The binder covers an extended strand at the N-terminus of its target, head decoration protein, along with the loop that follows and a neighbouring patch of sheet. It is a minibinder of 68 residues.

Target sequence: MTSKETFTHYQPLGNSDPAHTATAPGGLSAKAPAMTPLMLDTSSRKLVAWDGTTDGAAVGILAVAADQTSTTLTFYKSGTFRYEDVLWPEAASDETKKRTAFAGTAISIV

Starting binder sequence: SLPERFARLFRRRLERLLGPEAEPTVEVEQDGNIFTIDVYVYTEDYSRRELRLKYHILADEVFRELRQ

Folding the sequences together gives this model.
Amino acid sequence: MTSKETFTHYQPLGNSDPAHTATAPGGLSAKAPAMTPLMLDTSSRKLVAWDGTTDGAAVGILAVAADQTSTTLTFYKSGTFRYEDVLWPEAASDETKKRTAFAGTAISIV
Amino acid sequence: SLPERFARLFRRRLERLLGPEAEPTVEVEQDGNIFTIDVYVYTEDYSRRELRLKYHILADEVFRELRQ
Repeated sequence: MTSKETFTHYQPLGNSDPAHTATAPGGLSAKAPAMTPLMLDTSSRKLVAWDGTTDGAAVGILAVAADQTSTTLTFYKSGTFRYEDVLWPEAASDETKKRTAFAGTAISIV
Repeated sequence: SLPERFARLFRRRLERLLGPEAEPTVEVEQDGNIFTIDVYVYTEDYSRRELRLKYHILADEVFRELRQ
């Protein structure tokens, strides 16, 4: 049969750190588009959308749009991402908090 | 252009992965750092989820090669 797939892939240009994907168990409570920041839910040990308020909790960025039925999420574990390319949650109103959300990880916000 | 180079290399690697009978077609558009990739293949061996995972892994590999 013929398969058609349309997907997006984020890749910084030039000398910026390249984006790399990985997979992990998913625990989304609602639909989430690609470029949604993710955090680890410590009780379930599954990736969920970053809540926008827990400091230092962001660990990845969703690569493939997913929802609450997605048992596995495909996400970027590393790379340099422009601030304007990330789909920040509404609860995250503080630009400084967003720009530092991934501090200590292999993800940089620029 | 970078999207054209990506499309050619992605298609070539995909044909190697799935076999020539898959007859892959790849179209790419670029907006800044975001690449939108349309992939058409003929296959009966893989689910949509399996193909999407393969495509993201392949995209990582193709960009690594293009950076050389």

At the start, the binder's second strand and flanking loops form backbone hydrogen bonds along the target from Met1 to Gln11. Its second helix lies alongside, reaching target residues including Glu5, Phe7, His9 and Thr21. All structures here are computed models, and the binding outcomes are predictions drawn from them, not measurements. Each variant is built on the current lead, the best design so far, and compared with it.

## Variant 1: p.Tyr42Phe

The p.Tyr42Phe change is predicted to help binding and is carried forward. At the end of the binder's second strand, either ring rests against target Met1, so the hydroxyl appears dispensable. Elsewhere, the strand gains packing against target Thr2, Lys4 and Thr8 while losing some at Thr6, which may reflect a better overall fit.

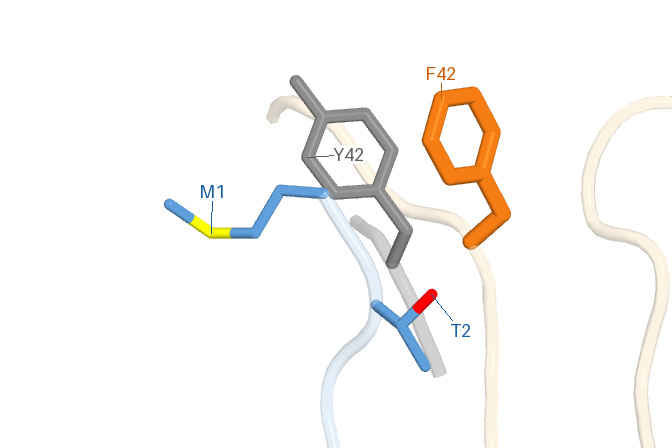
Binder p.Tyr42Phe, with the old side chain in gray, the new one in orange, and target Met1 and Thr2 in blue. Here and below, any dashes link polar atoms that lie close in one sampled model; the text follows the consensus of the predictions, so the two can differ.

## Variant 2: p.Arg64Glu

Against the current lead, p.Arg64Glu comes out far worse in the prediction. Binder Arg64, on the second helix, has no consistent target contact, yet the variant cannot be placed reliably on the target. Reversing the charge may matter, but the contacts do not explain the loss.

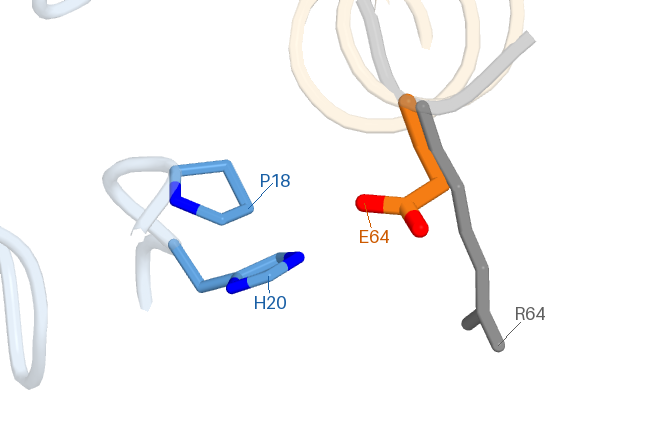
Binder p.Arg64Glu with target Pro18 and His20.

## Variant 3: p.Phe63Asn

With p.Phe63Asn, the modelled complex holds together less tightly than the current lead's. On the binder's second helix, Phe63 lies against target His9 and Gln11. Asparagine hydrogen-bonds to both instead, and the recently gained strand packing disappears. The polar bonds apparently cannot make up for the ring's broad surface.

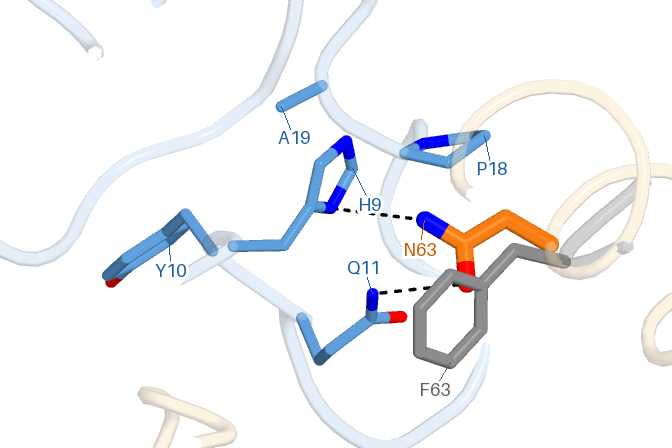
Binder p.Phe63Asn with target His9, Tyr10, Gln11, Pro18 and Ala19.

## Variant 4: p.Asn33Thr

The p.Asn33Thr variant is predicted to be a far weaker binder than the current lead. Binder Asn33, in the loop before the second strand, nestles against target Tyr10, Gln11 and Pro12, hydrogen-bonding to Tyr10 and pairing backbones with Gln11. Threonine yields no dependable binding arrangement, perhaps because its branched side chain suits this turn poorly.

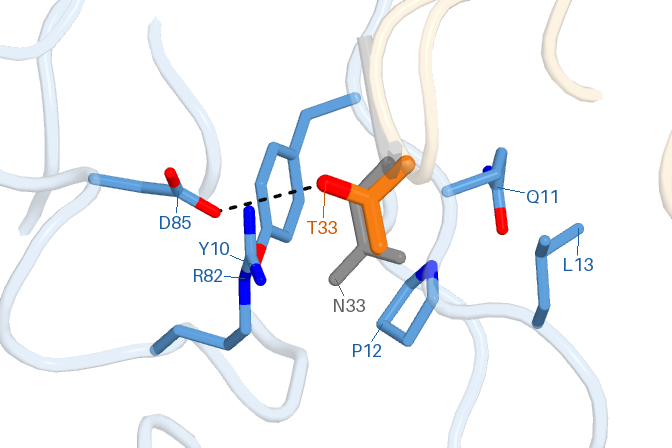
Binder p.Asn33Thr with target Tyr10 through Leu13, Arg82 and Asp85.

## Variant 5: p.Asp60Leu

If p.Asp60Leu is made, binding is expected to be much poorer. From the second helix, binder Asp60 touches target His20 and hydrogen-bonds to His9 and to both the side chain and backbone of Thr21. Leucine's side chain cannot form these bonds, which probably explains why no convincing complex emerges.

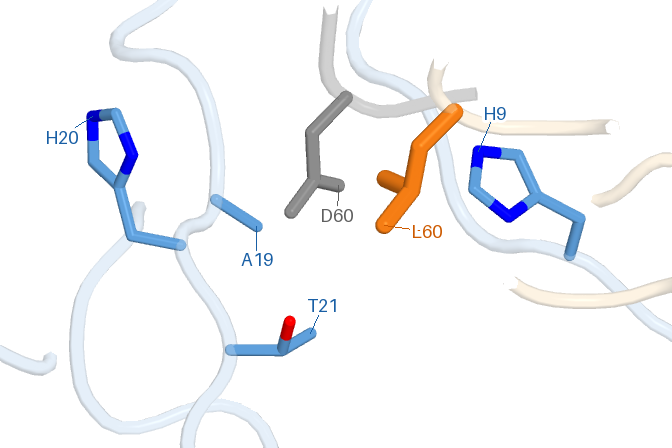
Binder p.Asp60Leu with target His9, Ala19, His20 and Thr21.

## Variant 6: p.Ile37Arg

The p.Ile37Arg change severely hurts predicted binding. Midway along the binder's pairing strand, Ile37 meets target Phe7 through both backbone hydrogen bonding and side-chain packing. With arginine, the binder's placement becomes uncertain, suggesting that a long, charged side chain is unwelcome at this hydrophobic spot.

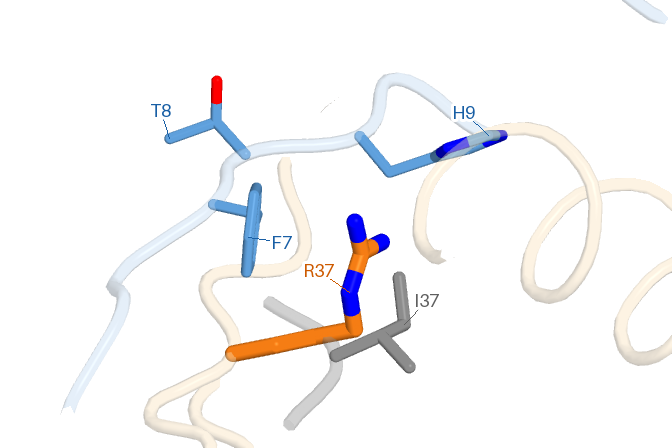
Binder p.Ile37Arg with target Phe7, Thr8 and His9.

## Variant 7: p.Phe35Trp

Compared with the current lead, p.Phe35Trp is computed to bind better, and it is kept. This binder strand position retains its backbone bond to target His9, while its packing shifts from target Gln11 to Leu13. The larger ring may benefit from reaching a more hydrophobic partner. Binder His56 also gains packing against target His9, while binder Ile34 loses it at target Thr8.

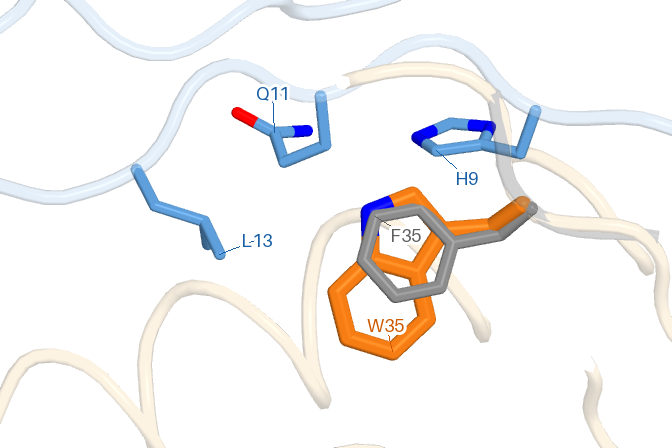
Binder p.Phe35Trp with target His9, Gln11 and Leu13.

## Variant 8: p.Asn33Tyr

The p.Asn33Tyr variant is modelled as gripping the target far less tightly than the current lead does. Tyrosine preserves this binder loop's packing and backbone bond, and even reaches target Leu13 and Arg82, but it loses the hydrogen bond to target Tyr10. Extra surface seems a poor substitute for asparagine's particular polar fit.

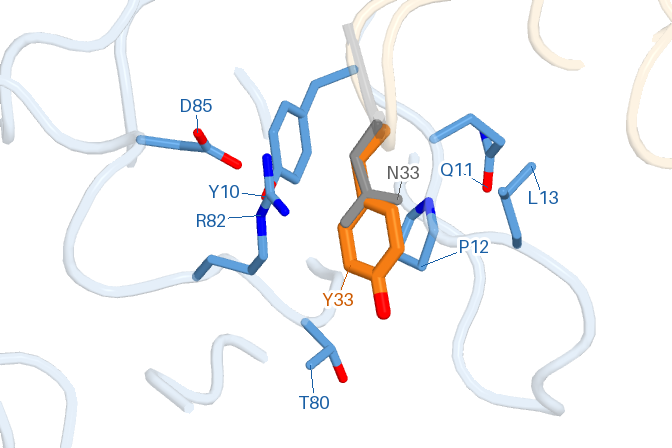
Binder p.Asn33Tyr with target Tyr10 through Leu13, Thr80, Arg82 and Asp85.

## Variant 9: p.Asp60Ser

The p.Asp60Ser variant is a much weaker binder than the current lead in the prediction. Serine only grazes target His9 and Thr21, where aspartate forms hydrogen bonds, and binder His56 also loses its hold on His9. Polarity alone seems insufficient, as serine is probably too short to bridge the gap.

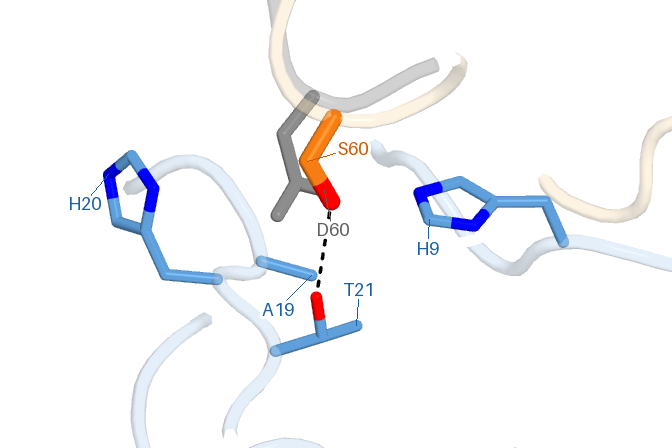
Binder p.Asp60Ser with target His9, Ala19, His20 and Thr21.

## Variant 10: p.Tyr55Lys

With p.Tyr55Lys, binding is expected to be better, and this variant becomes the current lead. On the binder's second helix, lysine lies against target Glu5 and Phe7 as tyrosine does, and adds a salt bridge to Glu5. A hydrocarbon stem with a positive tip plausibly suits these adjacent aromatic and acidic partners. Among other shifts, binder Tyr40 gains a hydrogen bond to target Lys4, while binder Val39 loses packing against target Phe7.

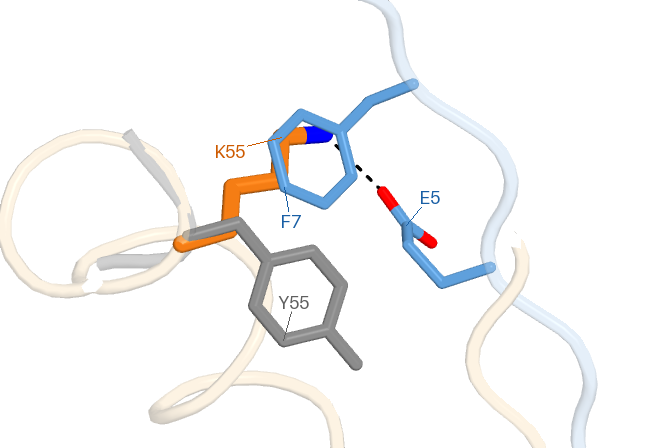
Binder p.Tyr55Lys with target Glu5 and Phe7.

## Variant 11: p.Ile34Phe

The p.Ile34Phe change is about neutral for predicted binding, so the current lead stands. On the binder's pairing strand, isoleucine touches target Thr8 and Tyr10. Phenylalanine keeps both and extends to target Met35 and Asp85, but the wider footprint brings no clear advantage.

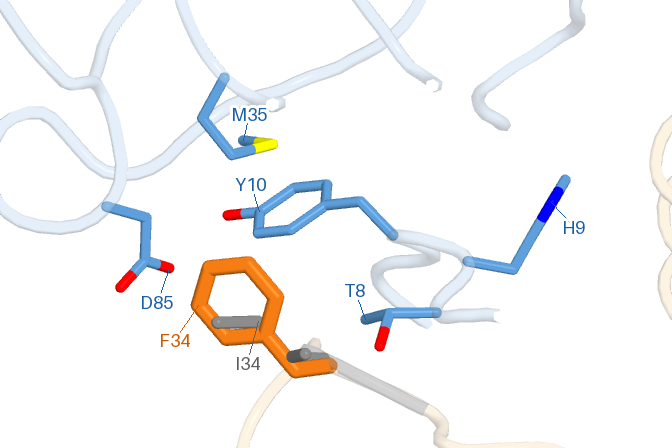
Binder p.Ile34Phe with target Thr8, His9, Tyr10, Met35 and Asp85.

## Variant 12: p.Glu15Ile

Set against the current lead, p.Glu15Ile gives worse predicted binding. Neither side chain consistently reaches the target from this spot on the binder's first helix. Binder His56 gains contact with target Val64, but that does not explain the decline.

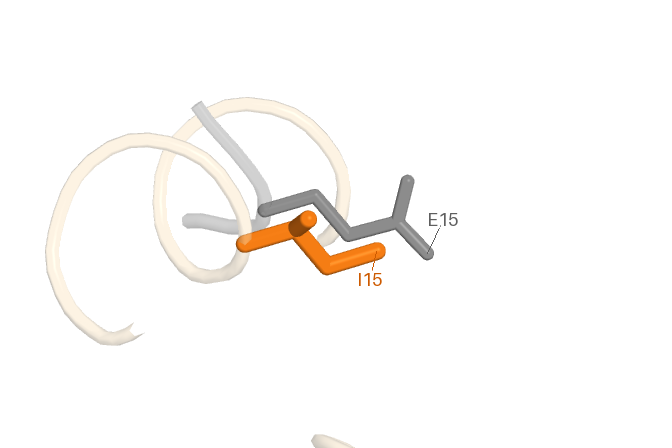
Binder p.Glu15Ile, with no target residue near enough to draw.

## Variant 13: p.Glu23Arg, p.Ile34Phe and p.Ile57Ala

Together, p.Glu23Arg, p.Ile34Phe and p.Ile57Ala give a complex predicted to be tighter than the current lead's, and all three are carried forward. Binder Phe34 again adds target Met35 and Asp85 to the contacts at Thr8 and Tyr10. Both before and after, binder loop position 23 has no lasting target contact, and helix position 57 only brushes target Thr21. Since p.Ile34Phe alone is neutral, the gain presumably involves at least one of its companions, but the contacts do not reveal which or how.

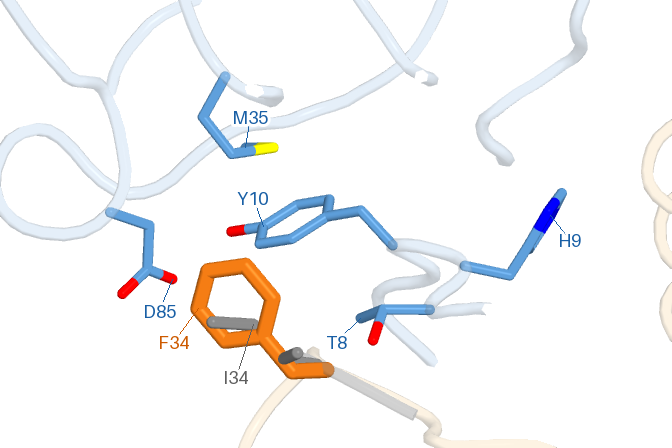
Binder p.Ile34Phe in this variant, with target Thr8, His9, Tyr10, Met35 and Asp85.

## Variant 14: p.Asn33Asp

The p.Asn33Asp variant is computed to be a far weaker binder than the current lead. Asparagine holds the binder loop against target Tyr10, Gln11 and Pro12, whereas aspartate gives no trustworthy placement. Their shapes are similar, so the cause may be the loss of a hydrogen-bond donor or the new negative charge near target Asp85.

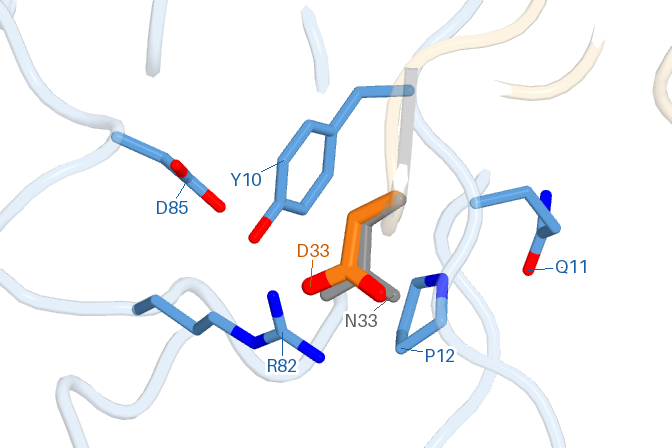
Binder p.Asn33Asp overlaid on the earlier design's pose, with target Tyr10, Gln11, Pro12, Arg82 and Asp85.

## Variant 15: p.Trp35Val, p.Lys55Arg and p.Asp60Gln

If p.Trp35Val, p.Lys55Arg and p.Asp60Gln are made together, binding is expected to be much poorer. Binder Val35 keeps the backbone pairing with target His9 but loses tryptophan's contact with Leu13 and its hydrogen bond to the Gln11 backbone. Binder Arg55 still touches target Phe7 but lets go of Glu5, which forms a salt bridge with binder Arg52 instead. Binder Gln60 hydrogen-bonds to target His20 in place of His9 and Thr21. Each loss could contribute, and none can be singled out.

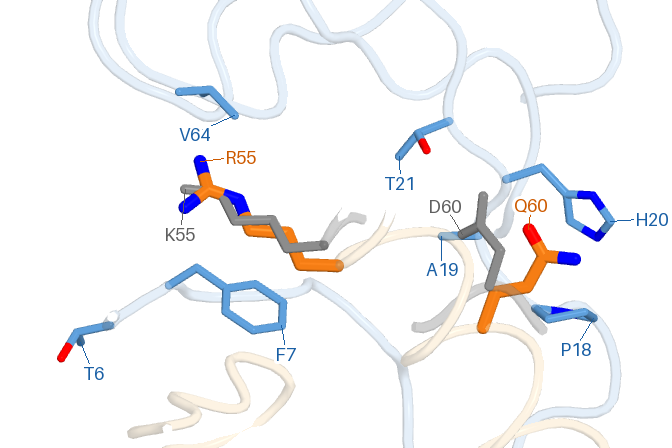
Binder p.Asp60Gln and p.Lys55Arg with target Thr6, Phe7, Pro18 through Thr21, and Val64.

## Variant 16: p.Phe63Glu

The p.Phe63Glu change greatly hurts modelled binding. The binder ring's packing against target His9 and Gln11 gives way to glancing contacts with these residues and Pro18 through His20. Binder Asn33 and Trp35 also lose their hydrogen bonds to target Tyr10 and the Gln11 backbone, respectively. Despite some new contacts elsewhere, this suggests that the ring helps seat this end of the interface.

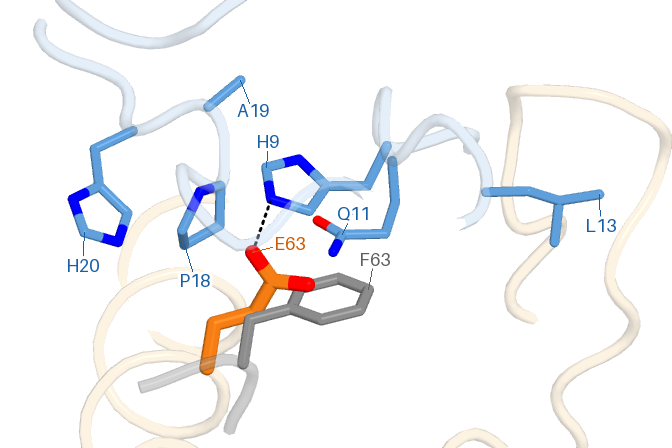
Binder p.Phe63Glu with target His9, Gln11, Leu13, Pro18, Ala19 and His20.

## Variant 17: p.Leu2Arg

Relative to the current lead, p.Leu2Arg is predicted to bind worse. At the start of the binder's first helix, either side chain touches target Leu13. The contacts alone do not explain the difference, though leucine may be a better match for that nonpolar partner.

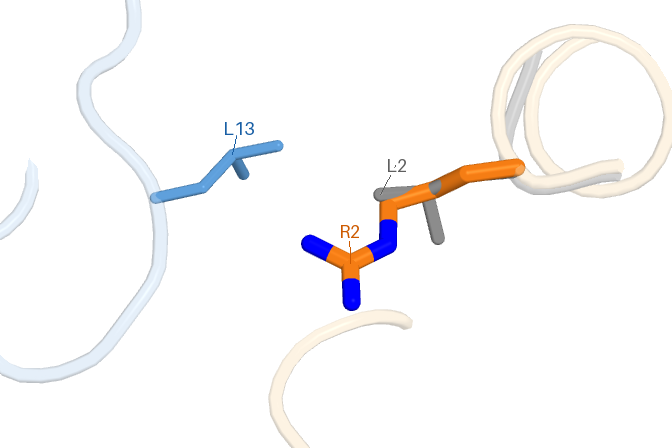
Binder p.Leu2Arg with target Leu13.

## What this target wants

The best design is variant 13, predicted to bind far better than the starting binder and with a confidently modelled interface. It carries p.Glu23Arg, p.Ile34Phe, p.Phe35Trp, p.Tyr42Phe, p.Tyr55Lys and p.Ile57Ala.

Final binder sequence: SLPERFARLFRRRLERLLGPEARPTVEVEQDGNFWTIDVYVFTEDYSRRELRLKKHALADEVFRELRQ

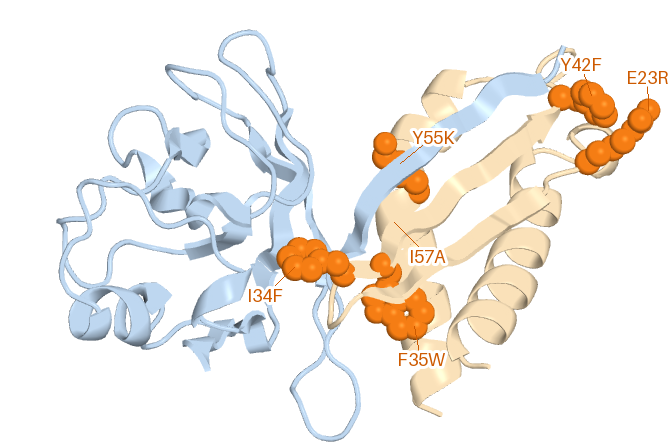
The whole final complex, with the target in pale blue, the binder in pale orange, and side chains that differ from the start as orange spheres.

The predictions favor a binder strand that pairs with the target's N-terminal backbone and supports it with hydrophobic side chains: Trp35 against target Leu13, Ile37 against target Phe7, and Phe42 against target Met1. Binder position 34 accepts isoleucine or phenylalanine. On the binder's helices, they favor Leu2 beside target Leu13, a positive Lys55 spanning target Glu5 and Phe7, and an aromatic Phe63 over target His9 and Gln11.

Two polar binder residues appear to need a precise fit: Asn33 at target Tyr10, and Asp60 at target His9 and Thr21. Every variant that replaces either has far poorer predicted binding. The models also argue against arginine at binder positions 2 and 37 and against trading the ring at 63 for a smaller polar or acidic group. Even binder Glu15 and Arg64, which lack consistent target contacts where they are tested, should not be assumed free to change.